Scientist: The surface this binder covers is a largely hydrophobic stretch of helices, bordered by loops and acidic side chains, on a DUF309 domain-containing protein from Metallosphaera.

The target sequence is: MTRFLLFYPLDKQVTLQSSVGFKIVEVRECLYKEVDVIGDLEEAKKSLGDPLFVIEVGKTKESLWDLLNQCRFWEAHELLEEVWRRSQGYEKKYLQALILLMASMIKFRKSWRVSDEILERALSLISELPEDLLPLLYVRLGLNT

The starting two-helix minibinder is: MSEKEKKIKKAERDHIEALKKAIADVKRRKVEKGNAGKPYTREIVFTIARALAEDLKKYDEELDKIL

How do we compare its variants?

Colleague: Each is built on the running best and judged against it. All structures and changes in binding here are computed, not measured.

Scientist: What do Ile16Leu, Val45Arg and Leu63Ile do in the binder?

Colleague: They give a better predicted binder, which becomes the running best. On binder helix 2, Val45 lies against target Phe73 and Phe108. In a shifted pose, Arg45 meets target Met105, Phe108 and Leu119, hydrogen-bonds to Ser115 and the Ser104 backbone, and forms a salt bridge with Asp116. Binder Leu16 settles against target Tyr94, and binder Ile63 reaches target Arg140. No substitution can take sole credit here.

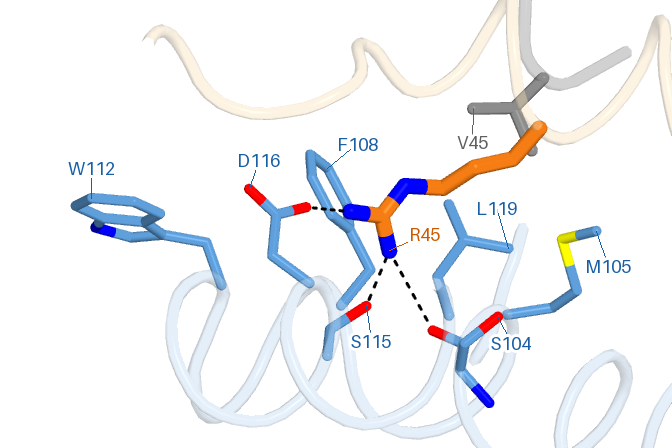
Val45Arg, with the old binder overlaid on the new pose, shows the old side chain in gray, the new in orange, and target residues including Phe108, Ser115 and Asp116 in blue. Dashes in these pictures mark polar contacts in a single prediction; the description keeps to bonds found in a majority of the models.

Scientist: What about Leu16Tyr, Leu52Ile and Lys57Asn?

Colleague: That variant is a far poorer predicted binder. In the running best, binder Leu16 touches target Tyr94, Leu52 touches target Leu68 and Leu98, and Lys57 lies along target Trp65. The new shapes may disturb that fit, but no reliable pose emerges to show how.

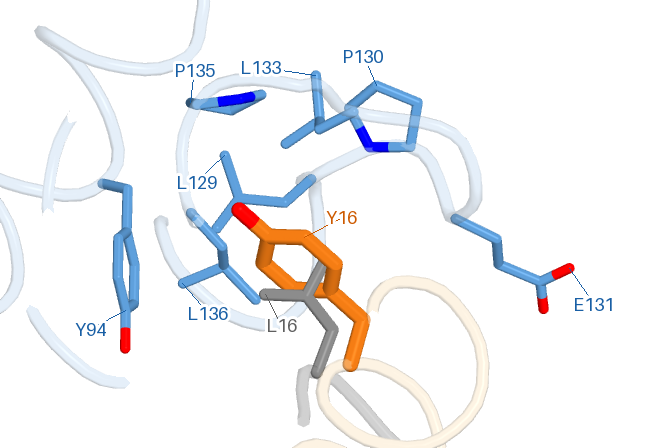
Leu16Tyr is shown with target Tyr94, Leu129 and Glu131.

Scientist: And Leu16Phe, Lys27Tyr and Ile48Val?

Colleague: This too is a much poorer predicted binder, and its placement is uncertain. Binder Lys27 gives up the charge that pairs with target Glu120, and Ile48, which rests on target Leu101, is shortened. Both variants with an aromatic residue at binder position 16 fare badly, suggesting crowding, though neither isolates it.

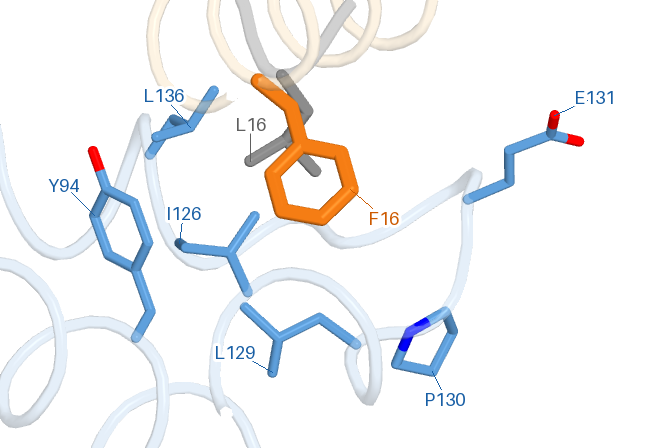
Leu16Phe appears beside target Tyr94, Ile126 and Leu129.

Scientist: How does Asp64Glu fare?

Colleague: Predicted binding is about the same, so the running best keeps Asp64. Its salt bridge from helix 2 to target Arg140 disappears, and the longer glutamate finds no lasting partner. That bridge probably contributes little.

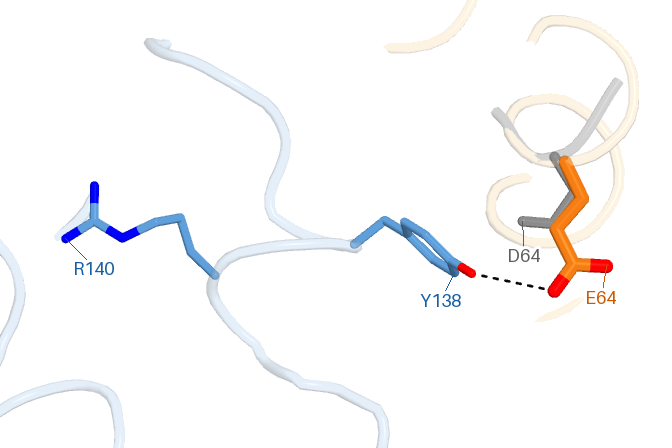
Asp64Glu is drawn with target Tyr138 and Arg140.

Scientist: What comes of Lys9Tyr, Lys20Ala and Leu56Ile?

Colleague: A far poorer predicted binder, with no dependable pose. Binder Lys9 only grazes target Asp132, but Lys20 lies across target Ile126 and Ser127 and hydrogen-bonds to the Leu129 backbone, which alanine's side chain cannot do. Binder Leu56 meets target Leu64, and isoleucine, branching nearer the backbone, may fit differently. The effects cannot be separated.

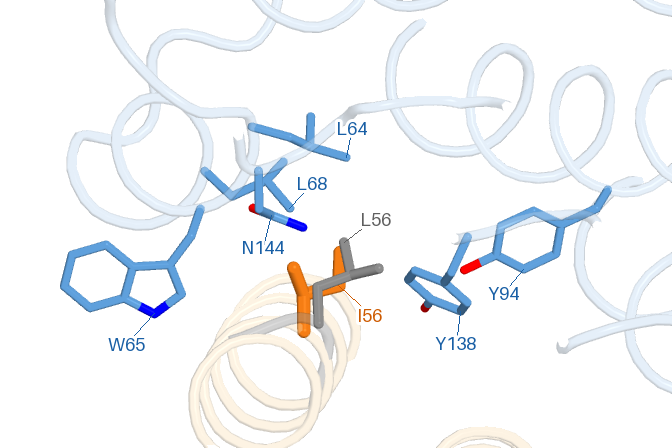
Leu56Ile is shown among target Leu64, Trp65 and Leu68.

Scientist: What does Glu17Arg do?

Colleague: It makes a better predicted binder and is carried forward. On binder helix 1, Glu17 sits close to target Glu131, putting two negative charges together. Arginine instead rests against Glu131 and forms a salt bridge, so the gain plausibly comes from turning repulsion into attraction.

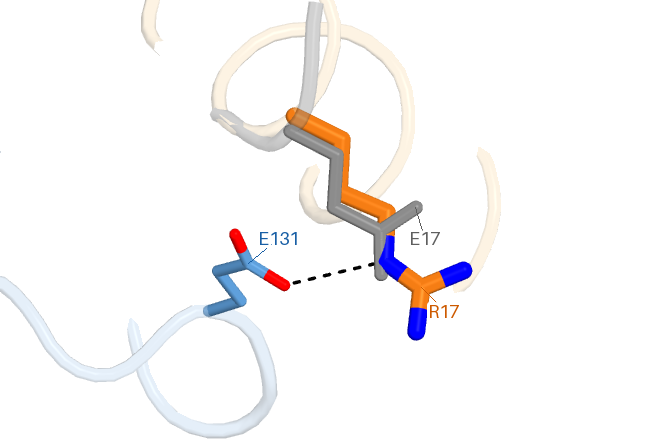
Glu17Arg appears with target Glu131.

Scientist: And Arg45Val by itself?

Colleague: The variant is a far poorer predicted binder, so Arg45 stays. Valine touches target Phe73 and Phe108 but lacks arginine's links to Ser115 and Asp116. The pose shifts, and new salt bridges from binder Lys27 and Lys30 do not compensate. Arginine probably suits this site because its hydrocarbon stem covers hydrophobic surface while its charged tip reaches polar partners.

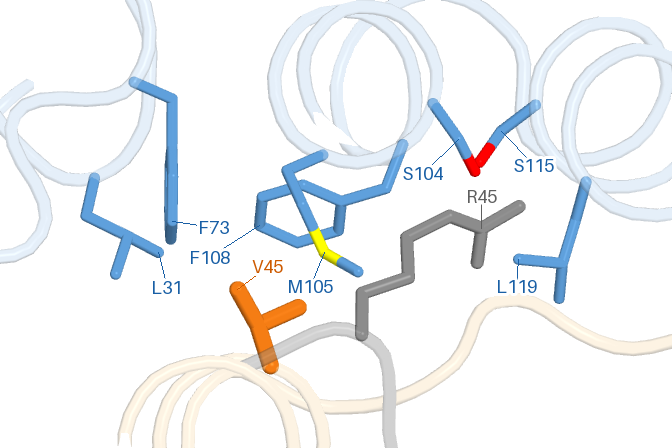
Arg45Val is drawn with target Phe73, Phe108 and Ser115.

Scientist: How about Tyr40Arg with Ile63Asp?

Colleague: Together they make a much poorer predicted binder that cannot be placed with confidence. Tyr40, in the binder's loop, lies against target Leu119 and Glu120, hydrogen-bonding to Glu120 and, through its own backbone, to Asp116. Binder Ile63 has no persistent contact in the running best. That makes losing the tyrosine the likelier cause, although aspartate could also destabilize helix 2.

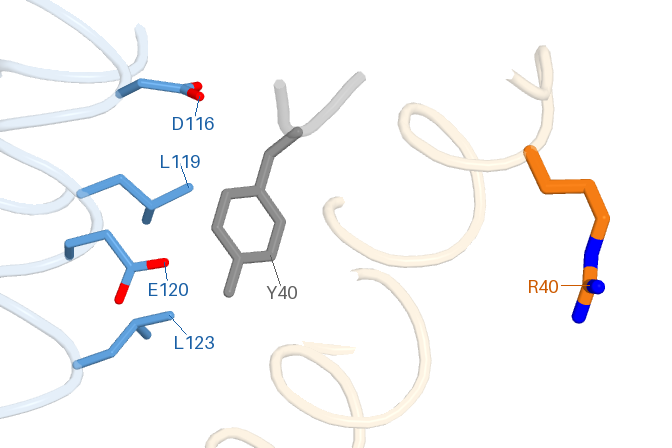
Tyr40Arg, with the variant overlaid on the earlier pose, is shown beside target Asp116, Leu119 and Glu120.

Scientist: What happens with Arg42Ala, Ile48Val and Leu52Tyr?

Colleague: The result is a far poorer predicted binder, again without a trustworthy pose. Removing binder Arg42 should ease repulsion from target Arg109, but sacrifices the side chain touching Phe108. Binder Ile48 and Leu52 cover target Leu101, Leu68 and Leu98, where valine may leave a gap and a bulky, hydroxyl-bearing tyrosine may not fit.

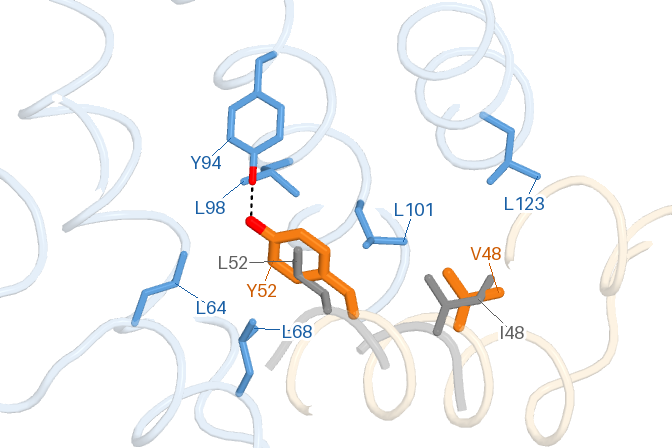
Leu52Tyr and Ile48Val appear with target Leu68, Leu98 and Leu101.

Scientist: And Leu19Asp with Lys20Ala?

Colleague: That is a much poorer predicted binder, with its position unresolved. Binder Leu19 and Lys20 both cover target Ile126. Aspartate would bring a charge against that hydrophobic side chain, while alanine removes lysine's bonds to the target's Leu129 backbone and Glu131. Either could be costly.

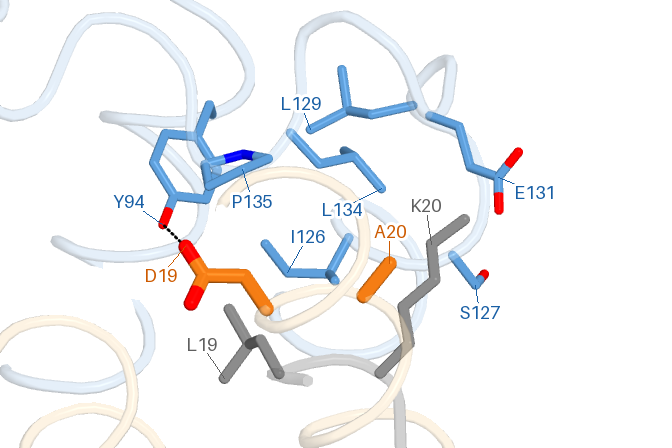
Lys20Ala and Leu19Asp are shown with target Ile126, Leu129 and Glu131.

Scientist: What does Leu16Ile change?

Colleague: It is about as good a predicted binder, and Leu16 stays. Both side chains touch target Leu129, Glu131 and Leu134. Isoleucine adds target Tyr94 and Leu136 without evident benefit, so either medium-sized aliphatic residue seems adequate.

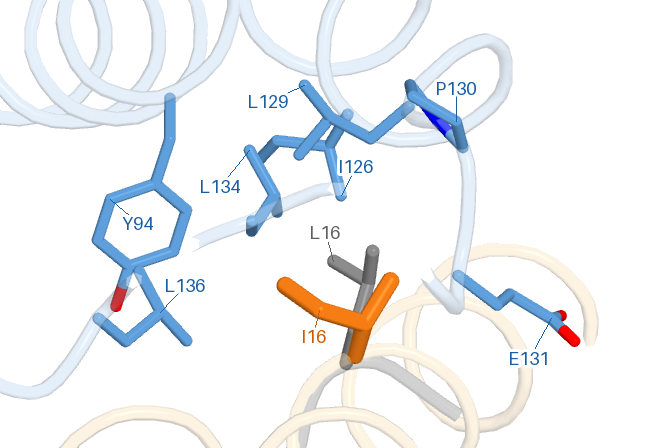
Leu16Ile is drawn among target Tyr94, Leu129, Leu134 and Leu136.

Scientist: What about Leu52Ala and Leu56Ala?

Colleague: This pair yields a far poorer predicted binder with no reliable pose. The leucines sit a turn apart on binder helix 2, covering target Leu68, Leu98 and Leu64. Alanine favors helices, so lost hydrophobic contact seems a likelier explanation than a broken helix, though each leucine's share is unknown.

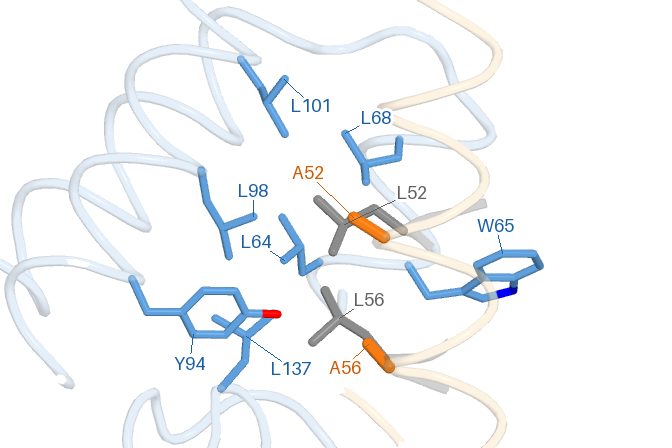
Leu56Ala and Leu52Ala appear with target Leu64, Leu68 and Leu98.

Scientist: How do Arg17Glu and Arg45Val fare together?

Colleague: They produce a much poorer predicted binder. Binder Glu17 again faces the like charge of target Glu131. Binder Val45 touches target Leu31, Phe73, Met105 and Phe108, but hydrophobic contact apparently cannot replace the bonds to Ser115 and Asp116. This agrees with the single substitutions at both positions.

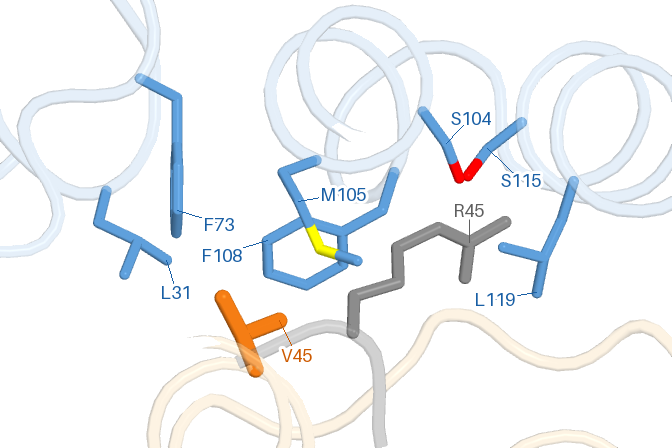
Arg45Val is shown with target Leu31, Phe73, Met105 and Phe108.

Scientist: And Arg50Gln?

Colleague: Predicted binding is essentially unchanged, and the running best stands. Arg50, on binder helix 2, only brushes target Leu31, Asn69 and Cys71, and glutamine makes no consistent contact. There seems to be little to lose here.

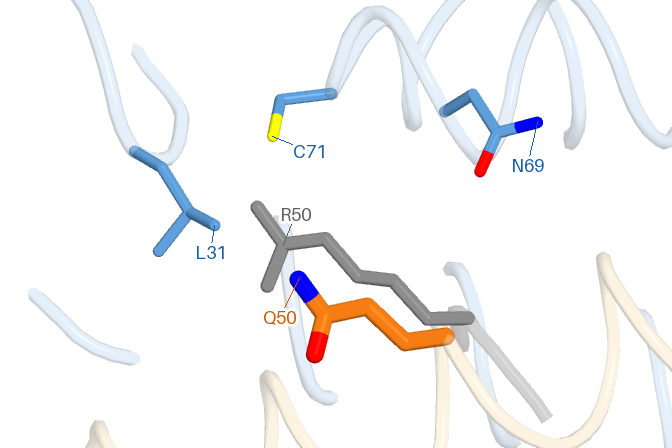
Arg50Gln is drawn beside target Leu31, Asn69 and Cys71.

Scientist: What comes of Ile23Val with Ala49Ile?

Colleague: A better predicted binder, and both substitutions join the running best. On binder helix 1, Val23 keeps isoleucine's contacts with target Leu123 and Ile126. On helix 2, Ala49 touches only target Phe73, whereas isoleucine also reaches Leu68, Leu101 and Met105. Filling that hydrophobic space is a plausible explanation, but the substitutions arrive together, and contacts elsewhere rearrange too.

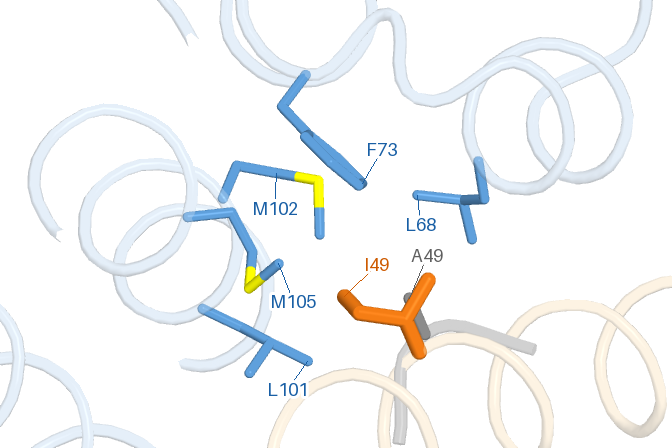
Ala49Ile appears among target Leu68, Phe73, Leu101 and Met105.

Scientist: What about Lys9Arg, Glu12Leu and Arg45Leu?

Colleague: That variant is a poorer predicted binder and is set aside. Binder position 9 stays peripheral, while Leu12 adds target Leu134 and Val139 to the existing Pro135 contact. Binder Leu45 meets target Leu101 and cannot bond to Ser115 or Asp116. The pose moves, and binder Arg17 loses its bridge to target Glu131. These polar losses may outweigh the added contacts.

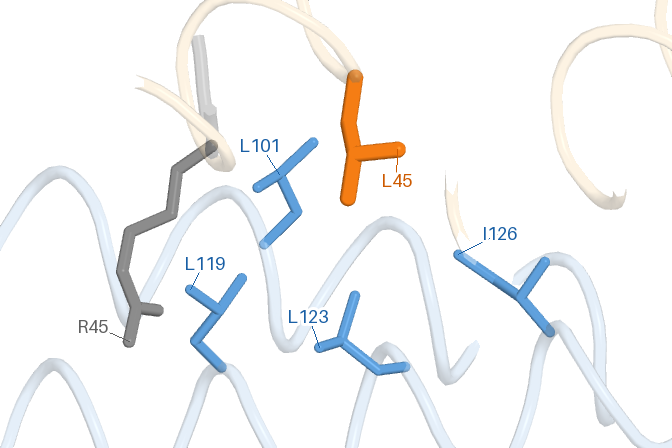
Arg45Leu, with the old binder overlaid on the new pose, is shown with target Leu101 and Leu119.

Scientist: And Arg17His, Val26Gln and Lys30Arg?

Colleague: They give a comparable predicted binder and are not kept. Binder His17 still touches target Glu131, with a hydrogen bond replacing the salt bridge. Further along helix 1, Gln26 loses a glancing contact with target Leu123, and Arg30 only skims target Glu120, where lysine forms a salt bridge. A hydrogen-bonding partner may therefore suffice at position 17.

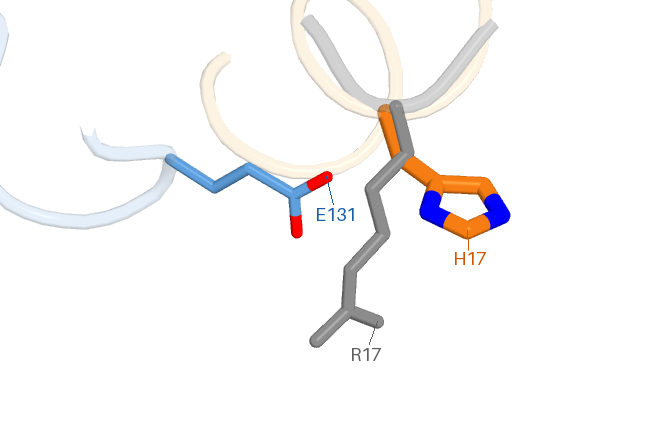
Arg17His is drawn with target Glu131.

Scientist: Which design comes out best overall?

Colleague: The one carrying Ile16Leu, Glu17Arg, Ile23Val, Val45Arg, Ala49Ile and Leu63Ile. It is a far better predicted binder than the start, with a confidently modelled interface.

Its sequence is: MSEKEKKIKKAERDHLRALKKAVADVKRRKVEKGNAGKPYTREIRFTIIRALAEDLKKYDEEIDKIL

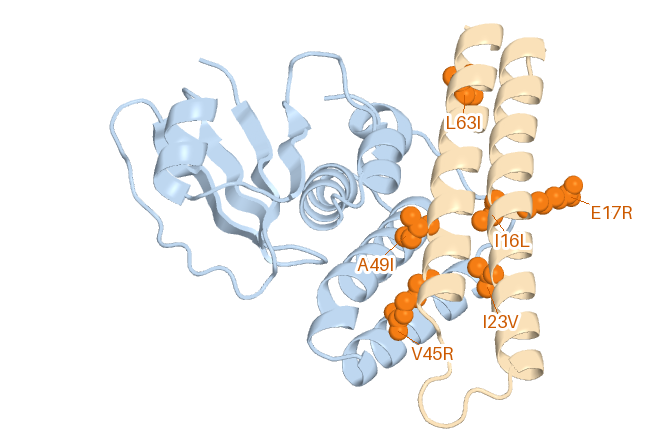
The whole final complex shows the target in pale blue and the binder in pale orange, with side chains that differ from the start as orange spheres.

Scientist: So what does this target want from a binder?

Colleague: The predictions favor hydrophobic coverage flanked by partners for the target's acids. The clearest preferences are arginine at binder position 45, reaching target Ser115 and Asp116, and arginine, or perhaps histidine, at 17, facing target Glu131.

Combined substitutions suggest the rest. They favor binder Ile48, Ile49, Leu52 and Leu56 over the leucine-rich patch, Leu19 and Lys20 against target Ile126, and binder Tyr40 beside target Leu119 and Glu120. Binder position 16 accepts leucine or isoleucine, while 50 and 64 tolerate the substitutions tried.

The predictions argue against valine at binder position 45 and glutamate at 17. Less certainly, they disfavor leucine at 45, aromatics at 16 or 52, an acid at 19, and trimming Lys20, Leu52 or Leu56 to alanine.